The target is a lipoyl-binding domain-containing protein from Actinomycetota.

Target sequence: MAIDITVPDISGEPAEVYLSEWLVGVGDEVAEGASIAVIEADKAQVEIITPSAGRVVTLHAQPDDQIRVGQVIAVLESP

Starting nanobody, numbered sequentially like the target: QVQLQESGGGLVQAGGSLRLSCAASGSSDPFDRMGWYRQAPGKQRELVAHSYVGGSTYYADSVKGRFTISRDNAKNTVYLQMNSLKPEDTAVYYCNARQYMSITYLVQYWGQGTQVTVSS

Predicted complex (target, then binder):
């Protein structure tokens, strides 16, 4: 019952995307629609939100890391 | 491209009033949420008020009863009426707009800020 949180395709162009900050930590329980992370994509500040409730199991990147579209950056486990 | 421009800040004596405005350009549709944040020197940015496209509002406890947020969707503008101002309200006030792009992400926009200074 793993939920992969992936980097969305914001612009439709290949672009450098950076993780700015985590809004949650490992072990946190989050509700549907909760903001998980802030990423920087060229001209936009973007919040990644979870489509379902879960518990944060893994964070796969650190603030300031370069990340890419489609990369799994966090894994949640549904209750 | 979306741009937010605040206005209406200034210097006012305690007990006075100010009205802030934030005009959005680059979008013809109303944002899901518009609102105001503030940041005093040496402090983190804090929420002041939100106005949701459906008409709901939210206020931080420190400003309830004194501040009123409103929107004019035809002008794509949000306002903050600030009454009974206190020195503690001194800060740079930032306009924020939030738009959901999908069920998995949203985009935020920020204005450049307008200074509000309340003297005792």
């Amino acid at each position: 019952m793993a939920i992969d949180i992936t980097v969305p395709d914001i612009s439709g162009e290949p672009a450098e995307v950076y993780l700015s900050e985590w809004l949650v930590g490992v072990g946190d329980e989050v509700a549907e629609g909760a903001s998980i992370a802030v990423i920087e994509a060229d001209k936009a500040q973007v919040e990644i939100i979870t489509p379902s409730a879960g518990r944060v199991v893994t964070l796969h990147a650190q603030p300031d890391d370069q990340i890419r579209v489609g990369q799994v950056i966090a894994v949640l486990e549904s209750p | 491209q979306v741009q937010l421009q605040e206005s209406g800040g200034g210097l006012v004596q305690a007990g006075g009033s100010l009205r802030l405005s934030c005009a959005a350009s680059g979008s013809s549709d109303p944002f899901d949420r518009m609102g105001w944040y503030r940041q005093a020197p040496g402090k983190q940015r804090e929420l002041v008020a939100h106005s949701y496209v459906g008409g709901s509002t939210y206020y931080a406890d420190s400003v309830k009863g004194r501040f009123t947020i409103s929107r004019d969707n035809a002008k794509n503008t949000v306002y903050l009426q600030m009454n009974s101002l206190k020195p503690e309200d001194t800060a740079v006030y930032y306009c924020n707009a939030r738009q959901y792009m999908s069920i998995t992400y949203l985009v935020q926009y920020w204005g450049q800020g307008t200074q509000v200074t309340v003297s005792s």

All structures and outcomes here are computed predictions and may not reflect real binding.

## Variant 1: Y100L+T104I

Y100L+T104I puts aliphatic side chains at two positions in CDR3, the binder's third variable loop. The starting design has no reliable placement on the target, so the old residues' contacts are unknown. Modelled with the target, the variant seems a weaker binder. Its placement is also uncertain, leaving the loss unexplained, and the starting design remains the parent sequence.

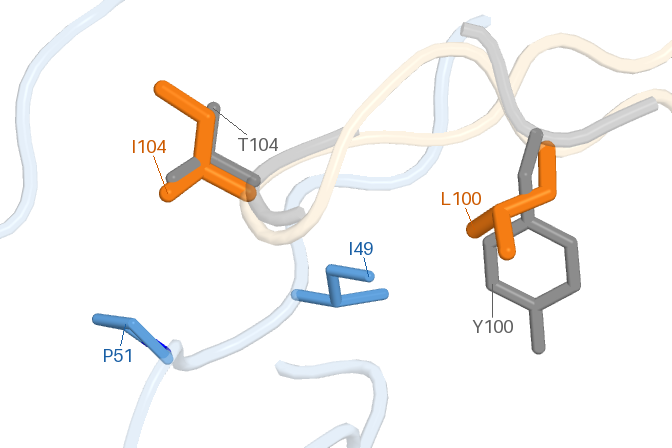
Y100L+T104I near target I49 and P51, with old side chains in gray, new ones in orange and target residues in blue. These views use one predicted model apiece and draw its polar contacts as dashes; the text counts only contacts that most of the models share.

## Variant 2: R98S+Y105K

R98S+Y105K removes a positive charge from one CDR3 position and puts one in place of an aromatic ring at another. Neither old residue has known contacts. The predicted effect on binding is unfavorable. No dependable complex emerges to show why, and both edits are dropped.

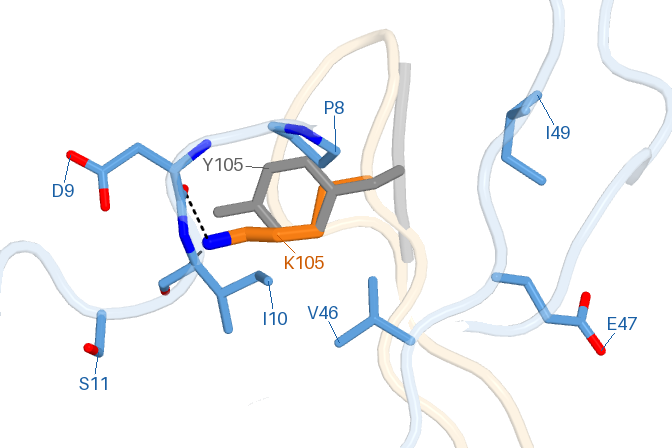
Y105K with nearby target residues, including P8, I10, V46 and E47.

## Variant 3: Y105R+L106I

Y105R+L106I swaps a CDR3 tyrosine for arginine and its neighboring leucine for an isomer, again with no trustworthy contacts to start from. Computationally, this binder compares unfavorably with the parent sequence. Its position on the target is too uncertain to suggest a cause, so the parent stands without a structural lesson.

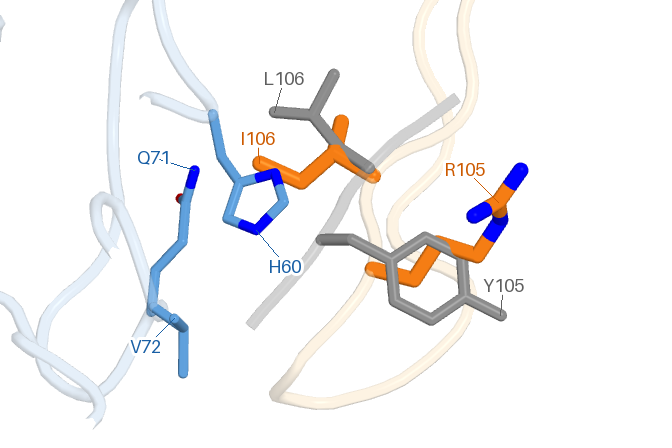
Y105R+L106I near target H60, Q71 and V72, with the parent laid onto the variant's pose.

## Variant 4: L106V

L106V shortens that same leucine, whose partners are still unknown. The predicted result is a loss in binding relative to the parent sequence. This time a single edit is responsible, although there are no reliable contacts to explain it. Leucine stays.

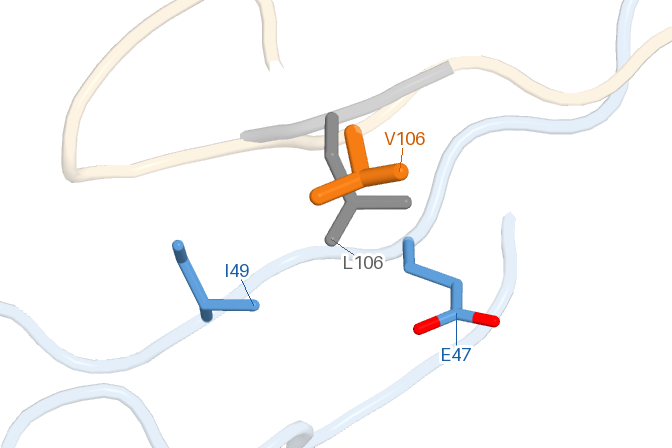
L106V beside target E47 and I49.

## Variant 5: Q108R

Q108R replaces a neutral CDR3 glutamine, which has no assignable contacts, with a longer, positively charged arginine. In the modelled complex, the variant appears to be a stronger binder.

The nanobody now takes up a defined position. Its R108 forms a backbone-to-backbone hydrogen bond with target Q45, lies against target Q45 and E47, and makes a salt bridge with E47. Binder L106 and T104 bond through their backbones to target E47 and I49, respectively, so CDR3 runs alongside a target strand. The charge pair plausibly helps fix the alignment of the two chains. Q108R joins the parent sequence.

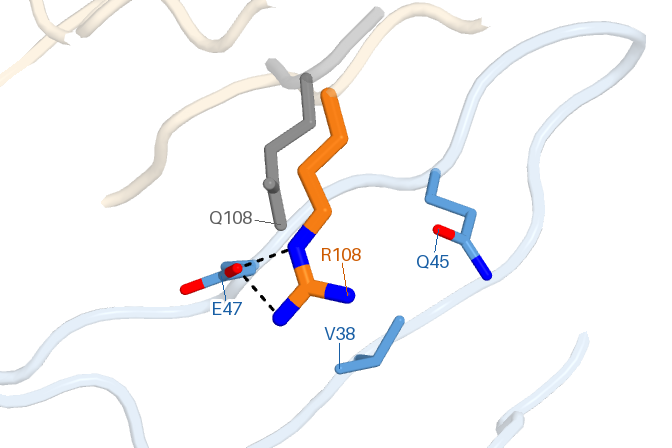
Q108R with target V38, Q45 and E47.

## Variant 6: Y105N+L106V

Y105N+L106V shrinks two residues in this paired stretch. Binder Y105 rests on target P8 and V46, while binder L106 adds contact with target E47 and I49 to its backbone bond. The prediction for binding is strongly unfavorable, and the defined placement is lost.

Asparagine probably cannot cover the nonpolar patch as a ring does, and L106V already fared poorly alone. Either could contribute, and neither is kept.

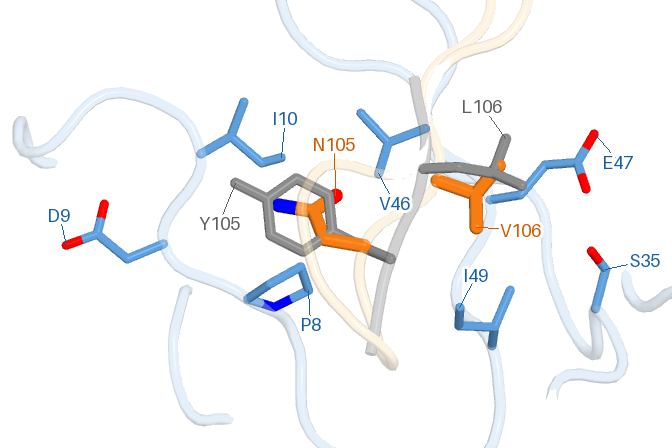
Y105N+L106V laid onto the parent's pose, near target P8, V46, E47 and I49.

## Variant 7: F31M

F31M exchanges a CDR1 phenylalanine, which makes no consistent contact with the target, for a flexible methionine. The computed binding is comparable to that of the parent sequence. Methionine finds no steady partner either, which may be why the swap matters so little. The parent keeps F31.

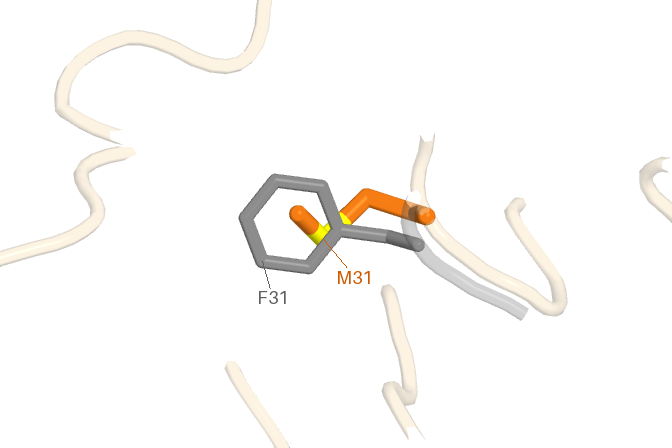
F31M, with no target residue close enough to be drawn.

## Variant 8: S102V+I103M

S102V+I103M alters CDR3 at the rim of the interface. Binder S102 grazes target I49, and binder I103 brushes target I49, T50 and P51. The predicted result is a large loss in binding relative to the parent sequence.

The variant can no longer be placed reliably. Such light contacts hardly explain the drop, though a change in the loop's preferred shape might. Both edits are discarded.

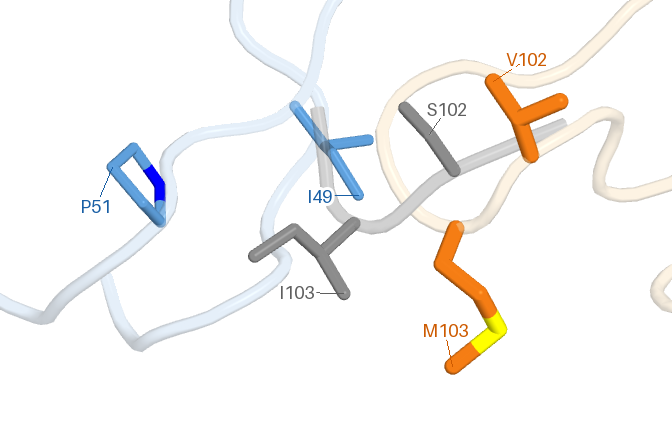
S102V+I103M near target I49 and P51.

## Variant 9: T104I+Y105M+L106M

T104I+Y105M+L106M rewrites the middle of the paired stretch. Binder T104 bonds to the backbone of target I49 and leans on P51. Binder Y105 covers target P8 and V46, and binder L106 lies along target E47 and I49. Modelled with the target, the variant looks like a far weaker binder.

No convincing arrangement survives, so hydrophobic side chains alone seem insufficient. Flexible methionines may hold the segment less firmly, but the edits cannot be judged separately. The parent sequence is unchanged.

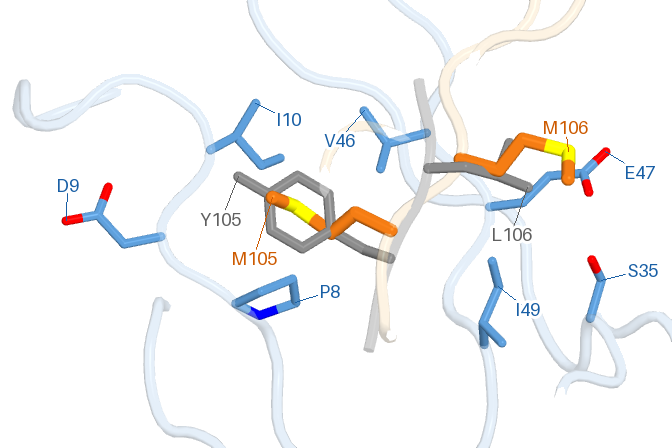
Y105M+L106M with target residues including P8, V46, E47 and I49.

## Variant 10: L106V+V107S+R108H

L106V+V107S+R108H changes the binder leucine beside target E47 and I49, a valine that skims target A44, Q45 and V46, and the arginine paired with target E47. The computed verdict on binding is strongly unfavorable, and the complex becomes uncertain.

Histidine is shorter than arginine and mostly uncharged at neutral pH, so losing the salt bridge is a likely cause. The other two edits may add to the damage, and all three are dropped.

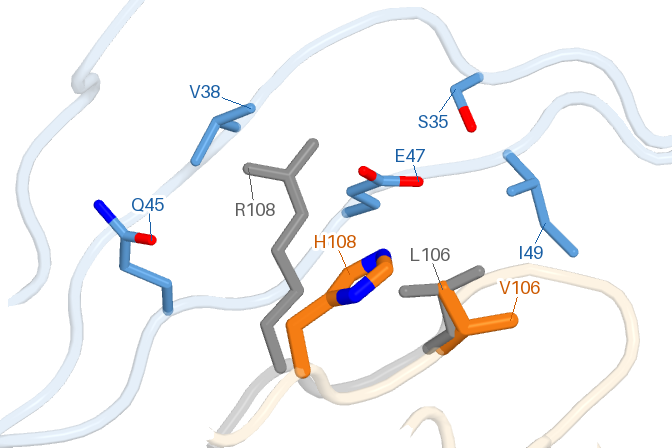
L106V+R108H near target V38, Q45, E47 and I49.

## Variant 11: Y105V+L106V

Y105V+L106V places valines where the binder's tyrosine meets target P8 and V46 and its leucine meets target E47 and I49. Computationally, the variant binds much less favorably than the parent sequence, and it has no settled position.

Valine generally suits strands, so the loss suggests that side-chain reach matters here as well as backbone shape. Neither edit is carried forward.

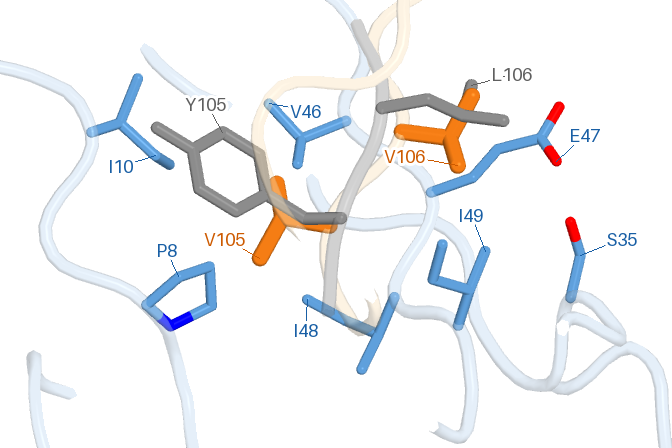
Y105V+L106V laid onto the parent's pose, near target P8, V46, E47 and I49.

## Variant 12: I103T+T104A

I103T+T104A trims two CDR3 side chains. Binder I103 lightly touches target I49, T50 and P51, while binder T104 sits against target P51 and bonds to the backbone of I49. The predicted result is a gain in binding over the parent sequence.

Binder T103 now just grazes target I49. Binder A104 keeps the backbone bond but gives up the packing against target P51, which therefore seems dispensable. Less bulk may let the loop settle more comfortably, though neither edit can be credited alone. Both enter the parent sequence.

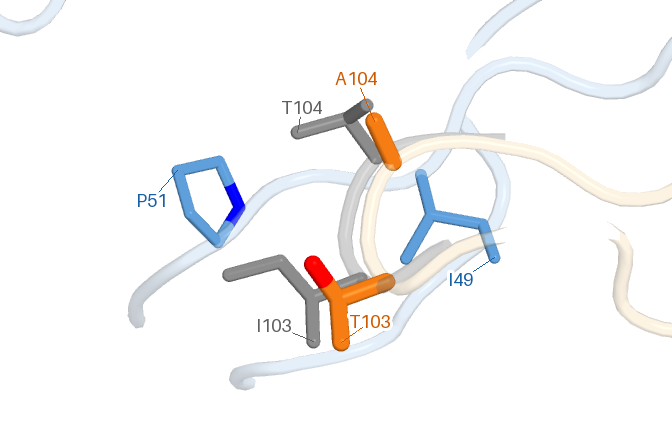
I103T+T104A beside target I49 and P51.

## Variant 13: P30T+T57I+L106K

P30T+T57I+L106K touches all three binder loops. P30 in CDR1 and T57 in CDR2 have no lasting target contacts, while L106 bonds to the backbone of target E47 and rests against E47 and I49. In the modelled complex, the variant seems a stronger binder.

Binder T30 and I57 remain disengaged. Binder K106 keeps the backbone bond and the contact with target I49, but no longer packs against E47. Lysine's long carbon chain may stand in for leucine while its charge suits an acidic target, although no salt bridge appears. The credit cannot be divided, and all three edits are carried forward.

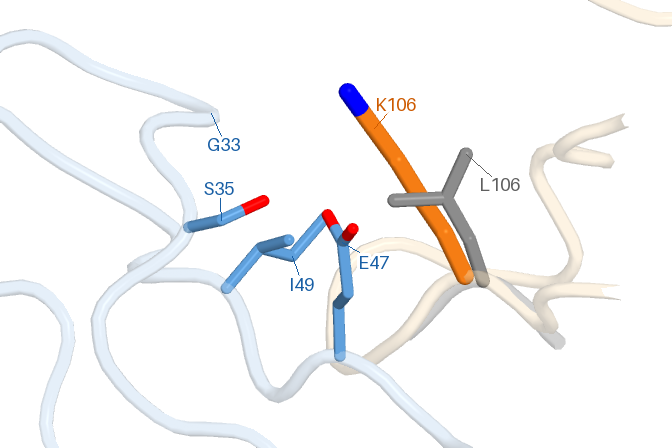
L106K with target G33, S35, E47 and I49.

## Variant 14: G54D+S56T

G54D+S56T adds a negative charge and a methyl group to CDR2, at positions with no regular target partners. The predicted effect on binding is neutral. Neither new residue engages the target steadily, consistent with this loop lying outside the interface. The parent sequence stays as it is.

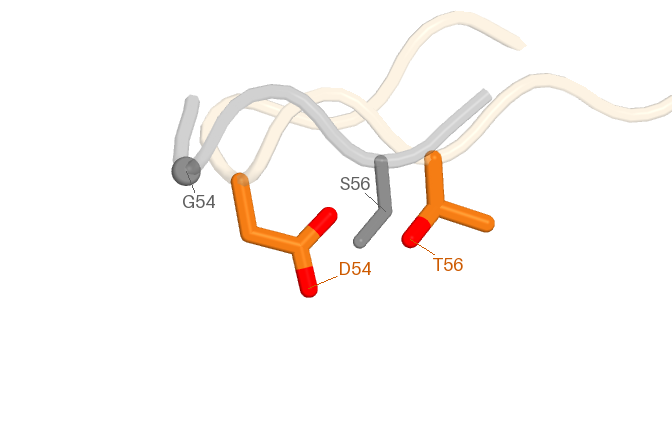
G54D+S56T, with no target residue near enough to be shown.

## Variant 15: T103N+A104S+Y105L

T103N+A104S+Y105L returns to CDR3. In the current parent, T103 brushes target I49, T50 and P51, A104 bonds to the backbone of target I49, and Y105 covers target P8, I10 and V46. The computed binding is far less favorable than the parent sequence's.

The complex nevertheless stays defined, with binder N103 grazing target I49 and binder S104 keeping the backbone bond. Binder L105 touches target P8, V46 and I48 but loses I10. A broad ring may fit this patch better than leucine does, though the two polar edits could also be costly. None is kept.

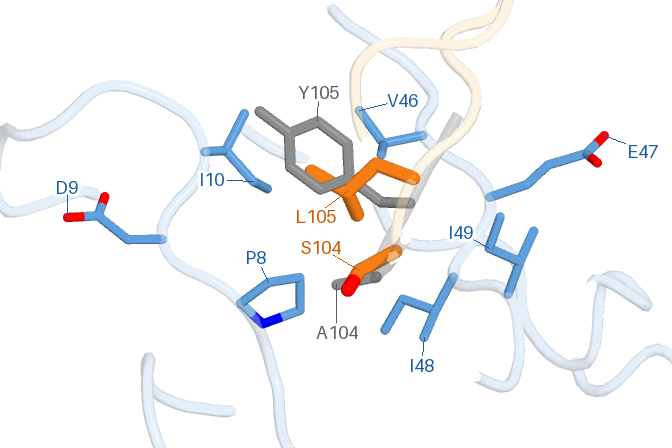
A104S+Y105L near target P8, I10, V46, I48 and I49.

## Variant 16: F31M+G54D

F31M+G54D combines edits in CDR1 and CDR2, where neither old residue holds a steady target contact. The prediction is a gain in binding over the parent sequence.

Binder M31 and D54 gain no consistent partners, so the contacts do not explain the result. F31M was neutral in an earlier parent, as was G54D alongside S56T, which suggests that their effects depend on the surrounding sequence. Both join the parent.

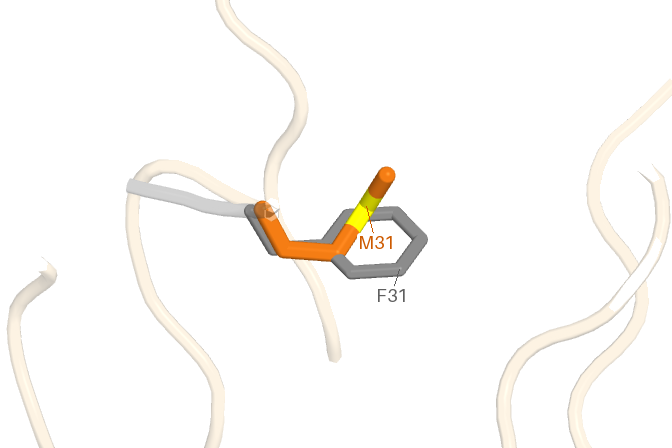
F31M, with no target residue within drawing distance.

## Variant 17: S102V+R108K

S102V+R108K changes a binder serine that skims target I49 and the arginine that lies against target V38, Q45 and E47. That arginine also hydrogen-bonds to Q45 and forms the salt bridge with E47. Modelled with the target, the variant appears to be a far weaker binder, with no reliable placement.

Lysine keeps the charge but lacks arginine's flat, hydrogen-bonding guanidinium group, which may be needed here. However, S102V also featured in an earlier large loss, so the cause stays open. Both edits are rejected.

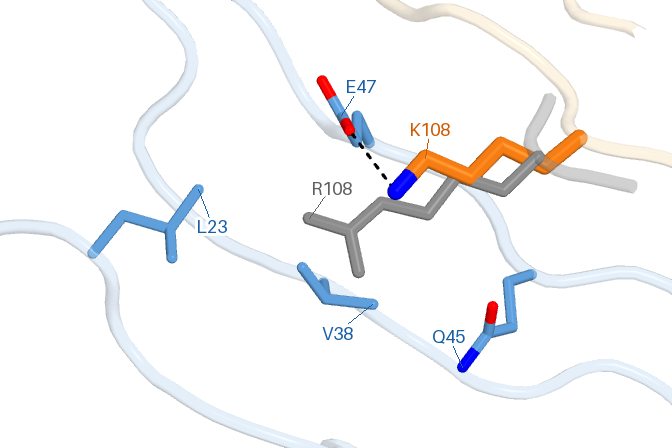
R108K with target L23, V38, Q45 and E47.

## What the predictions favor

The best design is variant 16, which carries P30T+F31M+G54D+T57I+I103T+T104A+L106K+Q108R. It is predicted to bind far better than the starting nanobody, with moderate confidence in its modelled interface.

Final sequence: QVQLQESGGGLVQAGGSLRLSCAASGSSDTMDRMGWYRQAPGKQRELVAHSYVDGSIYYADSVKGRFTISRDNAKNTVYLQMNSLKPEDTAVYYCNARQYMSTAYKVRYWGQGTQVTVSS

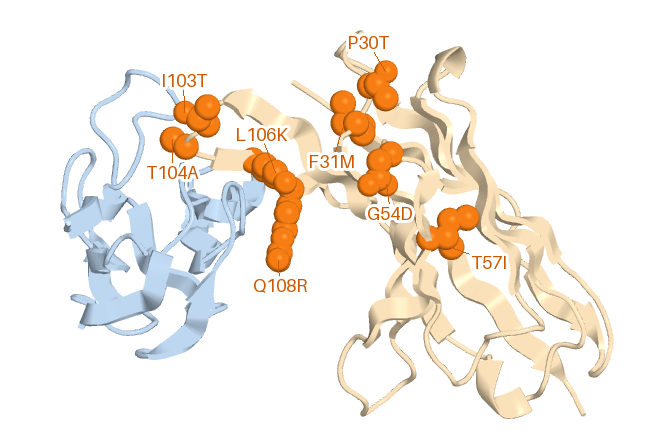
The whole final complex, with the target in pale blue, the binder in pale orange and side chains that differ from the start as orange spheres.

The predictions favor a CDR3 that pairs with the target strand running from Q45 to I49. Binder A104, K106 and R108 supply backbone hydrogen bonds to target I49, E47 and Q45, respectively.

Among the side chains, arginine at binder position 108 has the clearest support, since that edit alone first produces a defined complex. It and binder R98 form salt bridges with target E47, while framework W110 hydrogen-bonds to target Q45. Tyrosine appears preferred at binder position 105, over target P8, I10 and V46, although it is never edited alone. Position 106 accommodates leucine or lysine, whose carbon chain meets target I49, as does binder Y100. A small alanine is enough at position 104.

The predictions argue against valine at binder position 106. Less certainly, because the edits come in groups, they also argue against replacing Y105, exchanging R108 for histidine or lysine, and putting valine at position 102.